# An antibody interface with a Chloroflexota DUF488 family protein

Target, a DUF488 family protein from a Chloroflexota bacterium (possibly a single domain): MKLTVSNLLEIPDIASLRVLVARKWPGLRAKEEVDQWDPDLAASAELSHLLTSKRISESKFVEQYRKELESNYSLVPWLAAIANNSGLTLVFDPSDPTTEVCVKILAEQVSVSSS

Starting antibody Fv: VH: DVQLQESGPSLVKPSQTLSLTCSVTGDTIGLPFWSWIRKFPGNRLEYMGFVYNKGFADYNPSLKSRISITRDTSKNQYYLDLNSVTTEDTATYYCANLSKGYWGQGTLVTVSA VL: DIVLTQSPATLSVTPGNSVSLSCRASQSISRKLHWYQQKSHESPRLLIKYASELVSGIPSRFSGSGSGTDFTLSINSVETEDFGMYFCQQVVSANLTFGGGTKLEIK

Modelled complex:
């Protein structure tokens, strides 16, 4: 399995599919840095807002984000297939700190996906 | 929203390649996984595989040696090619985006001499 | 591969009665099971995600339960529009598999 988590500004030079996990597109410069934008992999706008407005803790955000991933049709096994064959880089947008939390949890779930 | 439509031949001869097109309309942002599923006579469903928007595909192991799923994002289409068909490949073929539950209407393909 | 066994193959019911449909997995799949409905000449429709999550727009008479290897779809007070095929689907592995289906028909 070849799975990497990267900052949008610091994507590694090793070939893999570079997937941006963010609800909002960060601007034209990202076009050259990622292969695919997958906003449905990011936390919902509501959940992200709760964290950035300090209405919930990071641990509560993680708990709710895991539930959102499970309810958003089982994408994790398919991401694991990409990681096992071509390699996968999950990219977060550093201007949105919720995206770094999302890609870390998503990478954890992809890594433990079935053999 | 999103609509899918299968097109292609309804009759294919044994040993030939079955080729189908899925045409997609509507907003596909955030929907990068596109699948083919088929339903045999007797109502058994079989997942065939998916293609990711950037050309990566993964297939049902039972079909791996003779299947290809590809995508043309500029045309909003993706394709199924199934090589070396037999009468056992007679089925209704569906294109689908399973993450959102979008399905085409299905197209019956009969493999017959 | 993960095999899903649905029973019964056919279930006859009078509208207004309640029914339960069974799906058994060949290995534990936790709660990673979906239920679909397919009426004649229609595409499959997702009813239930993750064993028990009712999909938006699906009537509340549908419910799902189970975890591990044994799962149940329940229809409380079956309506005439509910007749058709019902399939379970596992979403544990990238190679998705479906059960053989249960036909729900009018008695």
């Amino acid at each position: 399995m070849k799975l990497t988590v990267s900052n949008l500004l610091e994507i590694p030079d090793i070939a893999s599919l570079r997937v941006l996990v963010a609800r909002k597109w960060p601007g034209l410069r990202a076009k050259e840095e990622v292969d695919q934008w997958d906003p449905d992999l990011a936390a919902s706008a509501e959940l992200s807002h709760l964290l950035t407005s300090k209405r919930i803790s990071e641990s509560k955000f993680v708990e709710q984000y895991r539930k959102e991933l499970e309810s958003n049709y089982s994408l994790v096994p398919w991401l694991a297939a990409i990681a096992n064959n071509s390699g996968l880089t999950l990219v977060f947008d550093p201007s949105d700190p919720t995206t770094e939390v999302c890609v870390k949890i998503l990478a954890e779930q992809v890594s433990v996906s079935s053999s | 929203d999103v609509q899918l439509q299968e097109s292609g031949p309804s009759l294919v001869k044994p040993s030939q390649t079955l080729s189908l097109t899925c045409s997609v309309t509507g907003d596909t942002i955030g929907l990068p996984f596109w699948s083919w599923i088929r339903k045999f006579p007797g109502n058994r469903l079989e997942y065939m595989g998916f293609v990711y928007n950037k050309g990566f595909a993964d297939y049902n192991p039972s079909l791996k040696s003779r299947i290809s799923i590809t995508r043309d994002t500029s045309k909003n289409q993706y394709y199924l090619d199934l090589n070396s068909v037999t009468t056992e490949d007679t089925a209704t073929y569906y294109c689908a985006n399973l993450s959102k539950g979008y399905w085409g209407q299905g197209t019956l393909v009969t493999v017959s001499a | 591969d993960i095999v899903l066994t649905q029973s019964p193959a056919t279930l006859s019911v009078t509208p207004g009665n309640s029914v339960s449909l069974s799906c058994r997995a060949s290995q534990s799949i936790s709660r990673k099971l979906h239920w679909y409905q397919q009426k004649s000449h229609e595409s499959p429709r997702l009813l239930i995600k993750y064993a028990s999550e009712l999909v938006s727009g699906i009537p509340s008479r549908f419910s799902g339960s189970g975890s591990g290897t044994d799962f149940t779809l329940s229809i409380n007070s079956v309506e005439t529009e509910d007749f058709g095929m019902y399939f379970c689907q596992q979403v544990v592995s990238a190679n998705l598999t479906f059960g053989g289906g249960t036909k729900l028909e009018i008695k």

The site combined a helical face of the target, bearing Tyr73, Trp78 and Ile82, with strand residues Leu17, Gln36 and Asp38 and nearby Asp40. The heavy chain covered the strands and much of the helical face, while the light chain met the stretch from Glu70 to Trp78. Residues are numbered sequentially along each chain, and antibody positions are marked heavy-chain or light-chain. All structures and binding effects were computed, and none has been tested experimentally.

## The loops around target Trp78 and Ile82

Trial 1 put tryptophan in place of heavy-chain Phe56, which lay against target Ala81, Ile82 and Asn85, and threonine in place of heavy-chain Ser99, which grazed Tyr73 and Leu75. The pair was predicted to be tolerated, without gain, and was not kept. Tryptophan met target Leu17 and Ile82 and hydrogen-bonded to Ser86, while threonine touched Leu75. Lost light-chain hydrogen bonds to target Tyr73 may have offset these contacts.

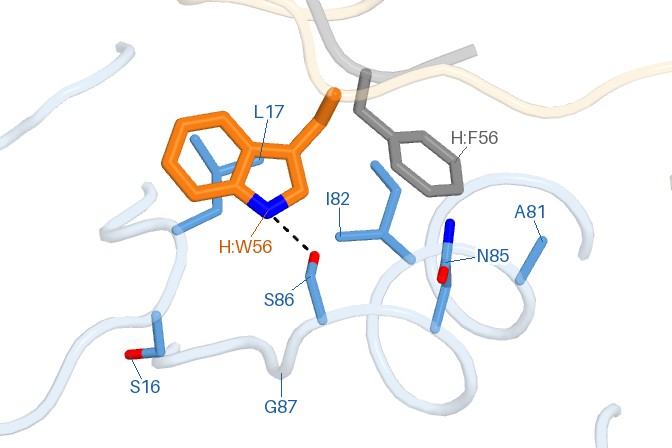
Tryptophan in place of heavy-chain Phe56 near target Leu17, Ile82 and Ser86, with the old side chain gray, the new one orange and target residues blue. Here and below, any dashes link polar atoms that lie close in one sampled model; the text counts only contacts that most of the models share.

Trial 2 placed arginine at both heavy-chain Tyr52, which contacted target Leu17, Val19, Gln36 and Ile82, and light-chain Val91, which brushed Ser74 and Pro77. This was predicted to diminish binding sharply and was discarded. No reliable binding arrangement emerged, perhaps because charged side chains suited these partly nonpolar surroundings poorly.

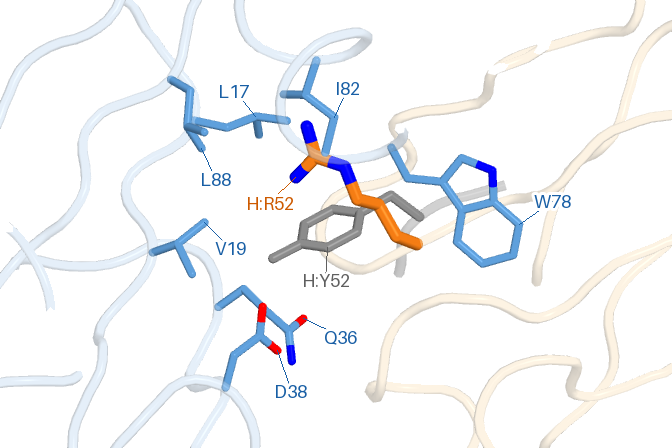
Arginine in place of heavy-chain Tyr52, overlaid on the earlier pose near target Leu17, Val19, Gln36 and Ile82.

Trial 3 introduced histidine in place of heavy-chain Leu31, tyrosine in place of Phe33 and proline in place of Phe50. The leucine had skimmed target Asp40, both phenylalanines had contacted Trp78, and Phe33 had also reached Leu75, Leu79 and Ile82. The set was computed to be highly unfavorable and was dropped. The complex could not be modeled with confidence; a buried hydroxyl or a proline-distorted strand could have been responsible.

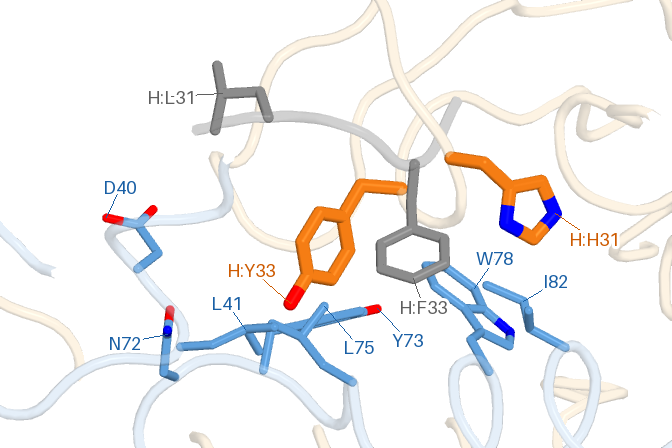
Tyrosine and histidine in place of heavy-chain Phe33 and Leu31, overlaid on the earlier pose near target Asp40, Leu75 and Trp78.

In trial 4, serine in place of heavy-chain Leu98, which rested on target Tyr73 and Trp78, accompanied asparagine in place of light-chain Ser93, at the edge of Pro77. The edits were predicted to be severely damaging and were set aside. The antibody's placement became uncertain, plausibly because serine could not cover the aromatic rings as leucine had.

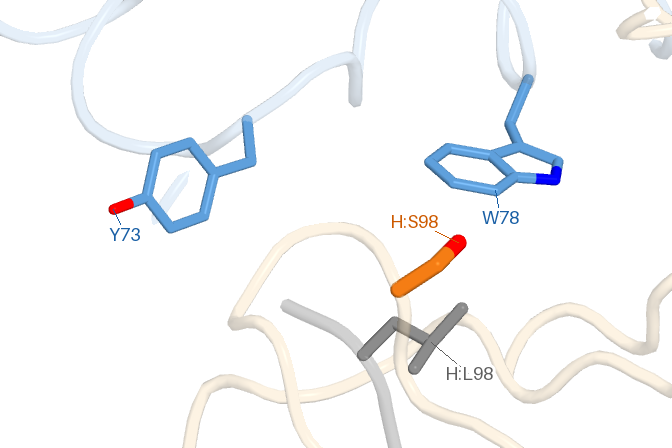
Serine in place of heavy-chain Leu98 beside target Tyr73 and Trp78.

Trial 5 again used tryptophan in place of heavy-chain Phe56, now with tyrosine in place of light-chain Gln89 and valine in place of light-chain Ala94. The glutamine had hydrogen-bonded to target Tyr73; the alanine had touched Pro77 and bonded through its backbone to Trp78. Binding was predicted to diminish greatly, so the starting design remained the best so far. No dependable pose was found. Because the tryptophan had been tolerated earlier, crowding by the larger light-chain residues was the likelier cause.

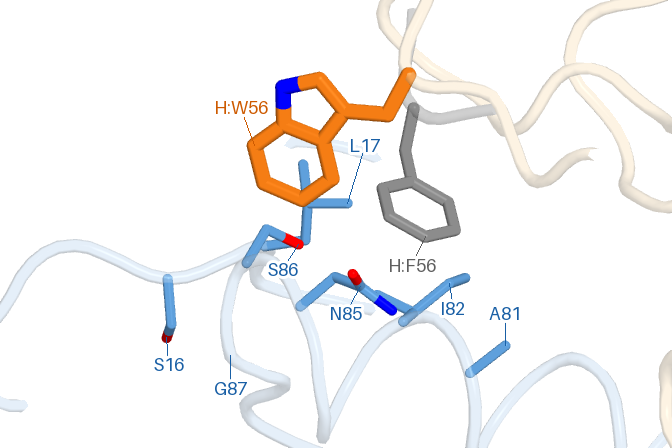
Tryptophan in place of heavy-chain Phe56, overlaid on the earlier pose near target Ala81, Ile82 and Asn85.

## The light chain beside target Tyr73

Trial 6 put aspartate in place of light-chain Ser30, which had no stable target contact, and serine in place of light-chain Val91, loosely adjacent to target Ser74 and Pro77. The pair was predicted to boost binding and was carried forward. Aspartate made no lasting contact, but serine settled against target Tyr73, and heavy-chain Tyr47 gained a hydrogen bond to target Trp78. The smaller side chain may have allowed a closer fit, although neither edit was tried alone.

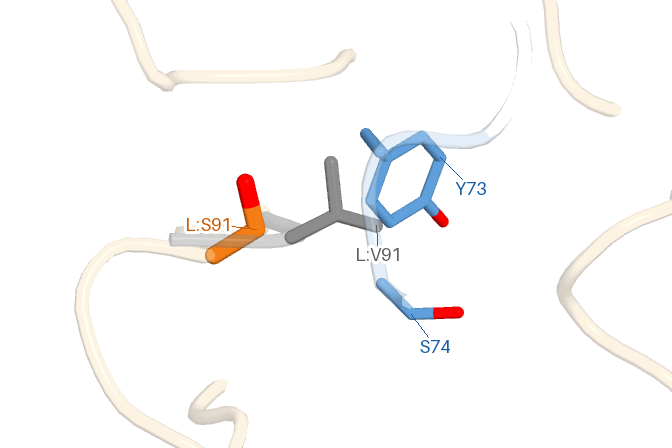
Serine in place of light-chain Val91 beside target Tyr73 and Ser74.

Trial 7 combined lysine in place of light-chain Arg31, which lacked a regular partner, with aspartate in place of light-chain Tyr50, which contacted target Tyr73 and Glu70 and hydrogen-bonded to the latter's backbone. Predicted binding was essentially unchanged, and neither edit was retained. The new lysine stayed free, and aspartate only grazed target Ser71. Light-chain Lys32 took over the bond to the target backbone, possibly compensating.

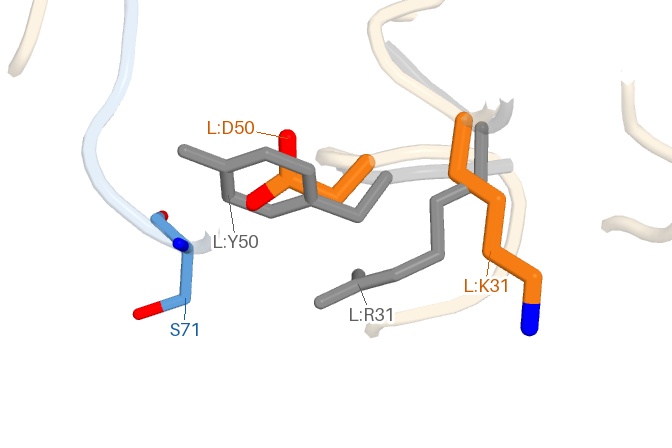
Aspartate and lysine in place of light-chain Tyr50 and Arg31 near target Ser71, with the old binder overlaid on the new pose.

## CDR-H2 and the target's strands

Trial 8 used asparagine in place of heavy-chain Gly30, marginally touching target Asp40, and serine in place of heavy-chain Lys54, by then only skimming Asp35 and Gln36. These edits were computed to be favorable and entered the best design so far. Asparagine met target Pro39, while serine lay against Leu17 and formed a backbone hydrogen bond to Gln36. A compact residue may have let CDR-H2 sit closer to the strands.

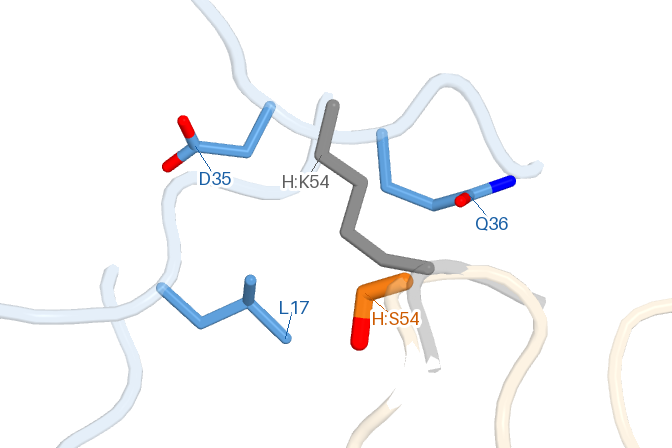
Serine in place of heavy-chain Lys54 near target Leu17, Asp35 and Gln36.

Trial 9 made heavy-chain edits only: isoleucine in place of Phe33, leucine in place of Phe56 and asparagine in place of Asp58. Phe33 had covered target Leu75, Trp78, Leu79 and Ile82, Phe56 had spanned Ala81, Ile82, Asn85 and Ser86, and Asp58 had brushed Ala81. The combination was predicted to be very damaging and was rejected. Isoleucine retained only target Trp78, and leucine shifted to Leu17 and Ser86. Asparagine touched target Ala81 and hydrogen-bonded to Asn85, apparently too little to repay the lost aromatic packing.

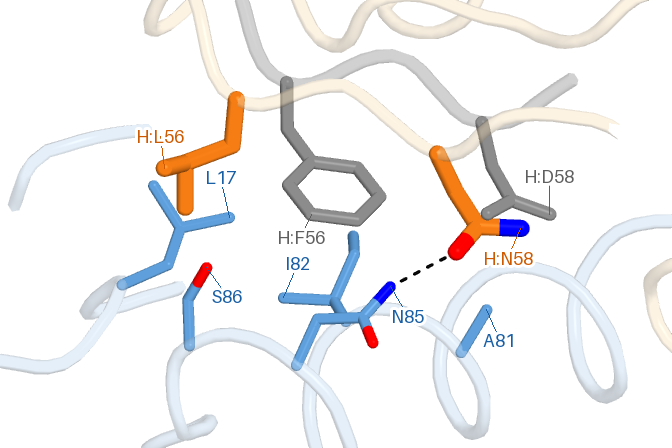
Leucine and asparagine in place of heavy-chain Phe56 and Asp58 near target Leu17, Ala81, Asn85 and Ser86.

Trial 10 placed asparagine at heavy-chain Ser54, against target Leu17 and Gln36; lysine at light-chain Ser91, against target Tyr73; and valine at light-chain Ala94, whose backbone bonded to target Trp78. A steep decline in binding was predicted, and the edits were abandoned. The pose was unresolved. As in trials 2 and 5, a long cation at light-chain position 91 or valine at 94 may have lacked room.

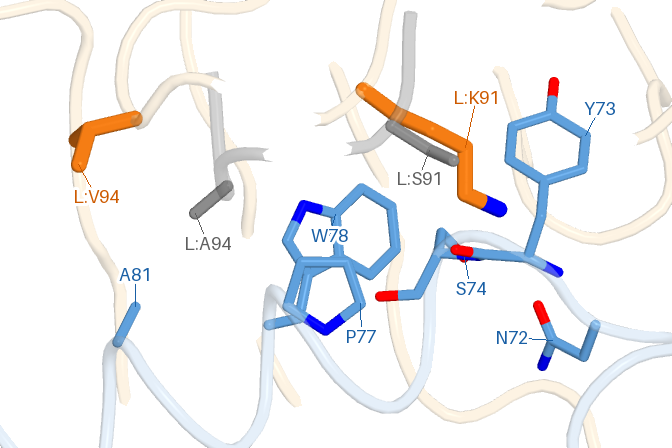
Lysine and valine in place of light-chain Ser91 and Ala94, overlaid on the earlier pose near target Tyr73, Pro77 and Trp78.

Trial 11 paired tryptophan in place of heavy-chain Tyr52, which now also hydrogen-bonded to target Asp38, with threonine in place of heavy-chain Asn53, lightly touching target Gln36. The result was computed to be strongly unfavorable and was not adopted. Threonine bonded to target Gln36 and tryptophan reached Leu79, but the Asp38 bond disappeared. Heavy-chain Phe33 also lost target Leu79 and Ile82, suggesting that the larger ring displaced its neighbor.

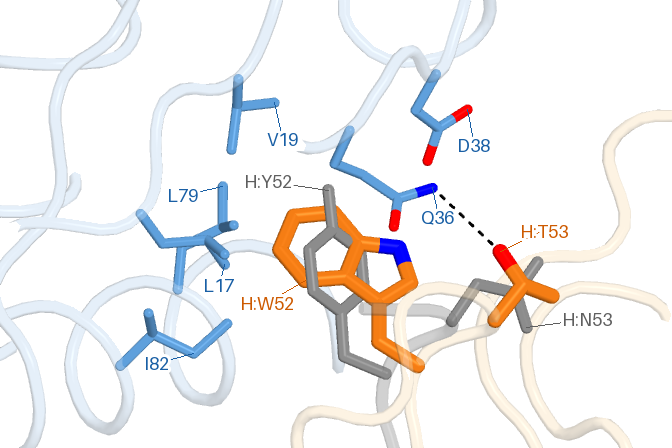
Tryptophan and threonine in place of heavy-chain Tyr52 and Asn53 near target Gln36, Asp38, Leu79 and Ile82.

## CDR-H1 near target Asp38 and Asp40

Trial 12 put lysine in place of heavy-chain Ile29, serine in place of Pro32 and threonine in place of Ala57. Of these, only the proline had a persistent contact, with target Asp38. The set was predicted to be advantageous and was kept. Serine hydrogen-bonded to target Asp38, lysine grazed Arg23 and Pro39, and threonine had no steady partner. Heavy-chain Ser99 also bonded to target Asn72, and heavy-chain Lys100 regained a salt bridge with target Asp40. Better pairing with these polar groups probably helped, though no edit was isolated.

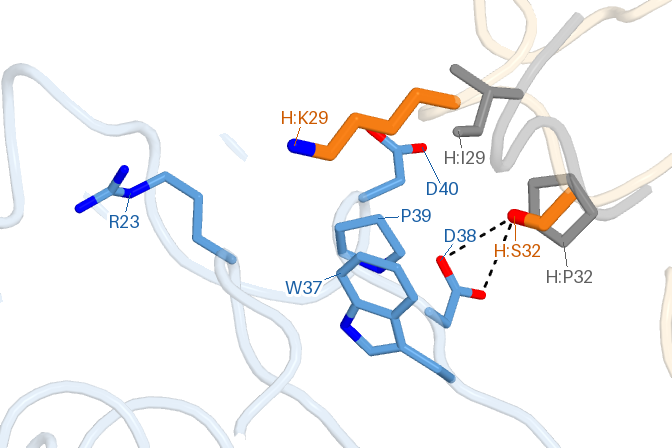
Serine and lysine in place of heavy-chain Pro32 and Ile29 near target Arg23, Asp38 and Pro39.

Trial 13 used glycine in place of heavy-chain Ser32, bonded to target Asp38, and arginine in place of heavy-chain Ser54, lying against target Leu17 and Gln36. Binding was predicted to diminish, and both serines stayed. Arginine kept the backbone bond to target Gln36 but traded Leu17 for Asp35, while glycine made no stable contact. Losing the hydroxyl beside target Asp38 was a plausible cost.

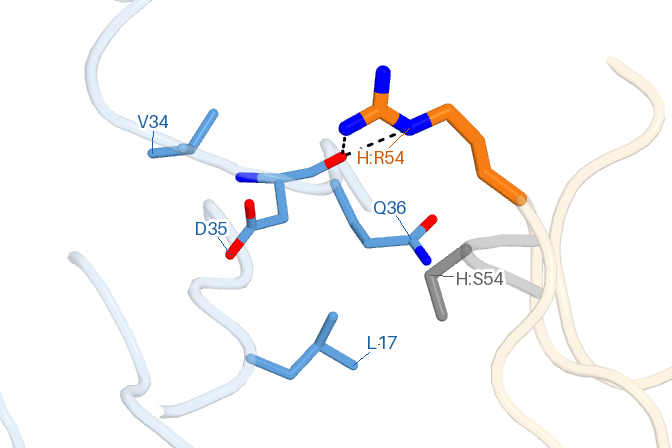
Arginine in place of heavy-chain Ser54 near target Leu17, Asp35 and Gln36.

Trial 14 introduced histidine in place of heavy-chain Asn30, now resting on target Asp40, and tyrosine in place of heavy-chain Ser35, just touching target Trp78. The pair was predicted to be highly damaging and was discarded. Histidine only skimmed target Asp40 and Asn72, while tyrosine hydrogen-bonded to Ser74. Its bulk may have unsettled the interface, since heavy-chain Tyr47 no longer lay against target Trp78 and heavy-chain Ser54 lost its bond to target Gln36.

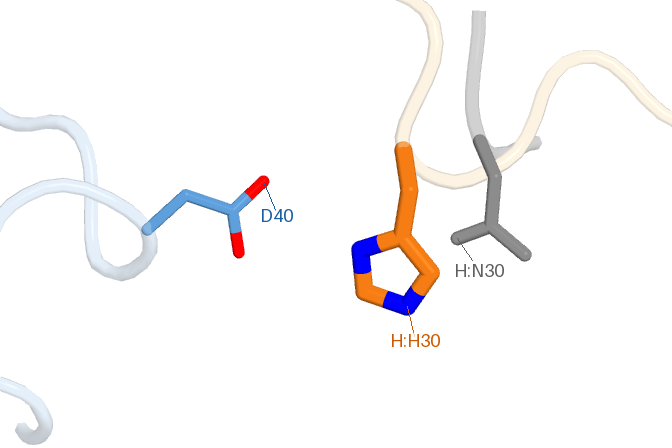
Histidine in place of heavy-chain Asn30 near target Asp40, with the old binder overlaid on the new pose.

## CDR-L3 at target Tyr73 and Trp78

Trial 15 put arginine in place of light-chain Gln89, which contacted and hydrogen-bonded to target Tyr73, and glycine in place of light-chain Leu96, which lay against target Trp78. The edits were predicted to be tolerated but brought no advantage and were not kept. Arginine preserved the hydrogen bond, whereas glycine gave up the packing. The contacts did not explain why that loss cost so little.

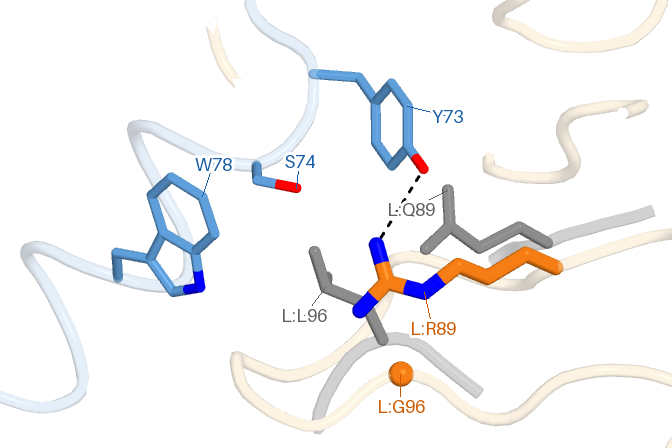
Arginine and glycine in place of light-chain Gln89 and Leu96 near target Tyr73, Ser74 and Trp78.

## What the predictions favor

The best design overall came from trial 12. It carried heavy-chain Lys29, Asn30, Ser32, Ser54 and Thr57 with light-chain Asp30 and Ser91, had a confidently modeled interface, and was predicted to bind far better than the start.

Final sequence: VH: DVQLQESGPSLVKPSQTLSLTCSVTGDTKNLSFWSWIRKFPGNRLEYMGFVYNSGFTDYNPSLKSRISITRDTSKNQYYLDLNSVTTEDTATYYCANLSKGYWGQGTLVTVSA VL: DIVLTQSPATLSVTPGNSVSLSCRASQSIDRKLHWYQQKSHESPRLLIKYASELVSGIPSRFSGSGSGTDFTLSINSVETEDFGMYFCQQSVSANLTFGGGTKLEIK

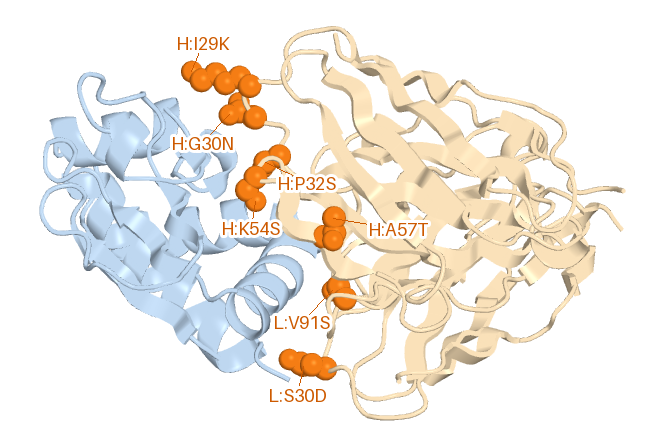
The final complex, with the target pale blue, the binder pale orange and side chains that differ from the start as orange spheres.

Although edits were always tested in groups, the predictions favored hydrophobic cover for target Trp78 and Ile82, supplied by heavy-chain Phe33, Tyr47, Phe50, Leu98 and an aromatic ring at 56. Heavy-chain Tyr52 combined packing with a hydrogen bond to target Asp38. The acidic edge suited a further hydroxyl at heavy-chain 32 and lysine at heavy-chain 100, while target Tyr73 took hydrogen bonds from light-chain Tyr36 and Gln89. Small residues were favored at heavy-chain 54 and light-chain 91 and 94, with more latitude at light-chain 50 and 96.

The predictions argued against removing the heavy-chain aromatic rings or Leu98, adding bulk at heavy-chain 35 or 52, and placing long cations at light-chain 91. New hydrogen bonds did not rescue designs that also lost packing around target Trp78 and Ile82.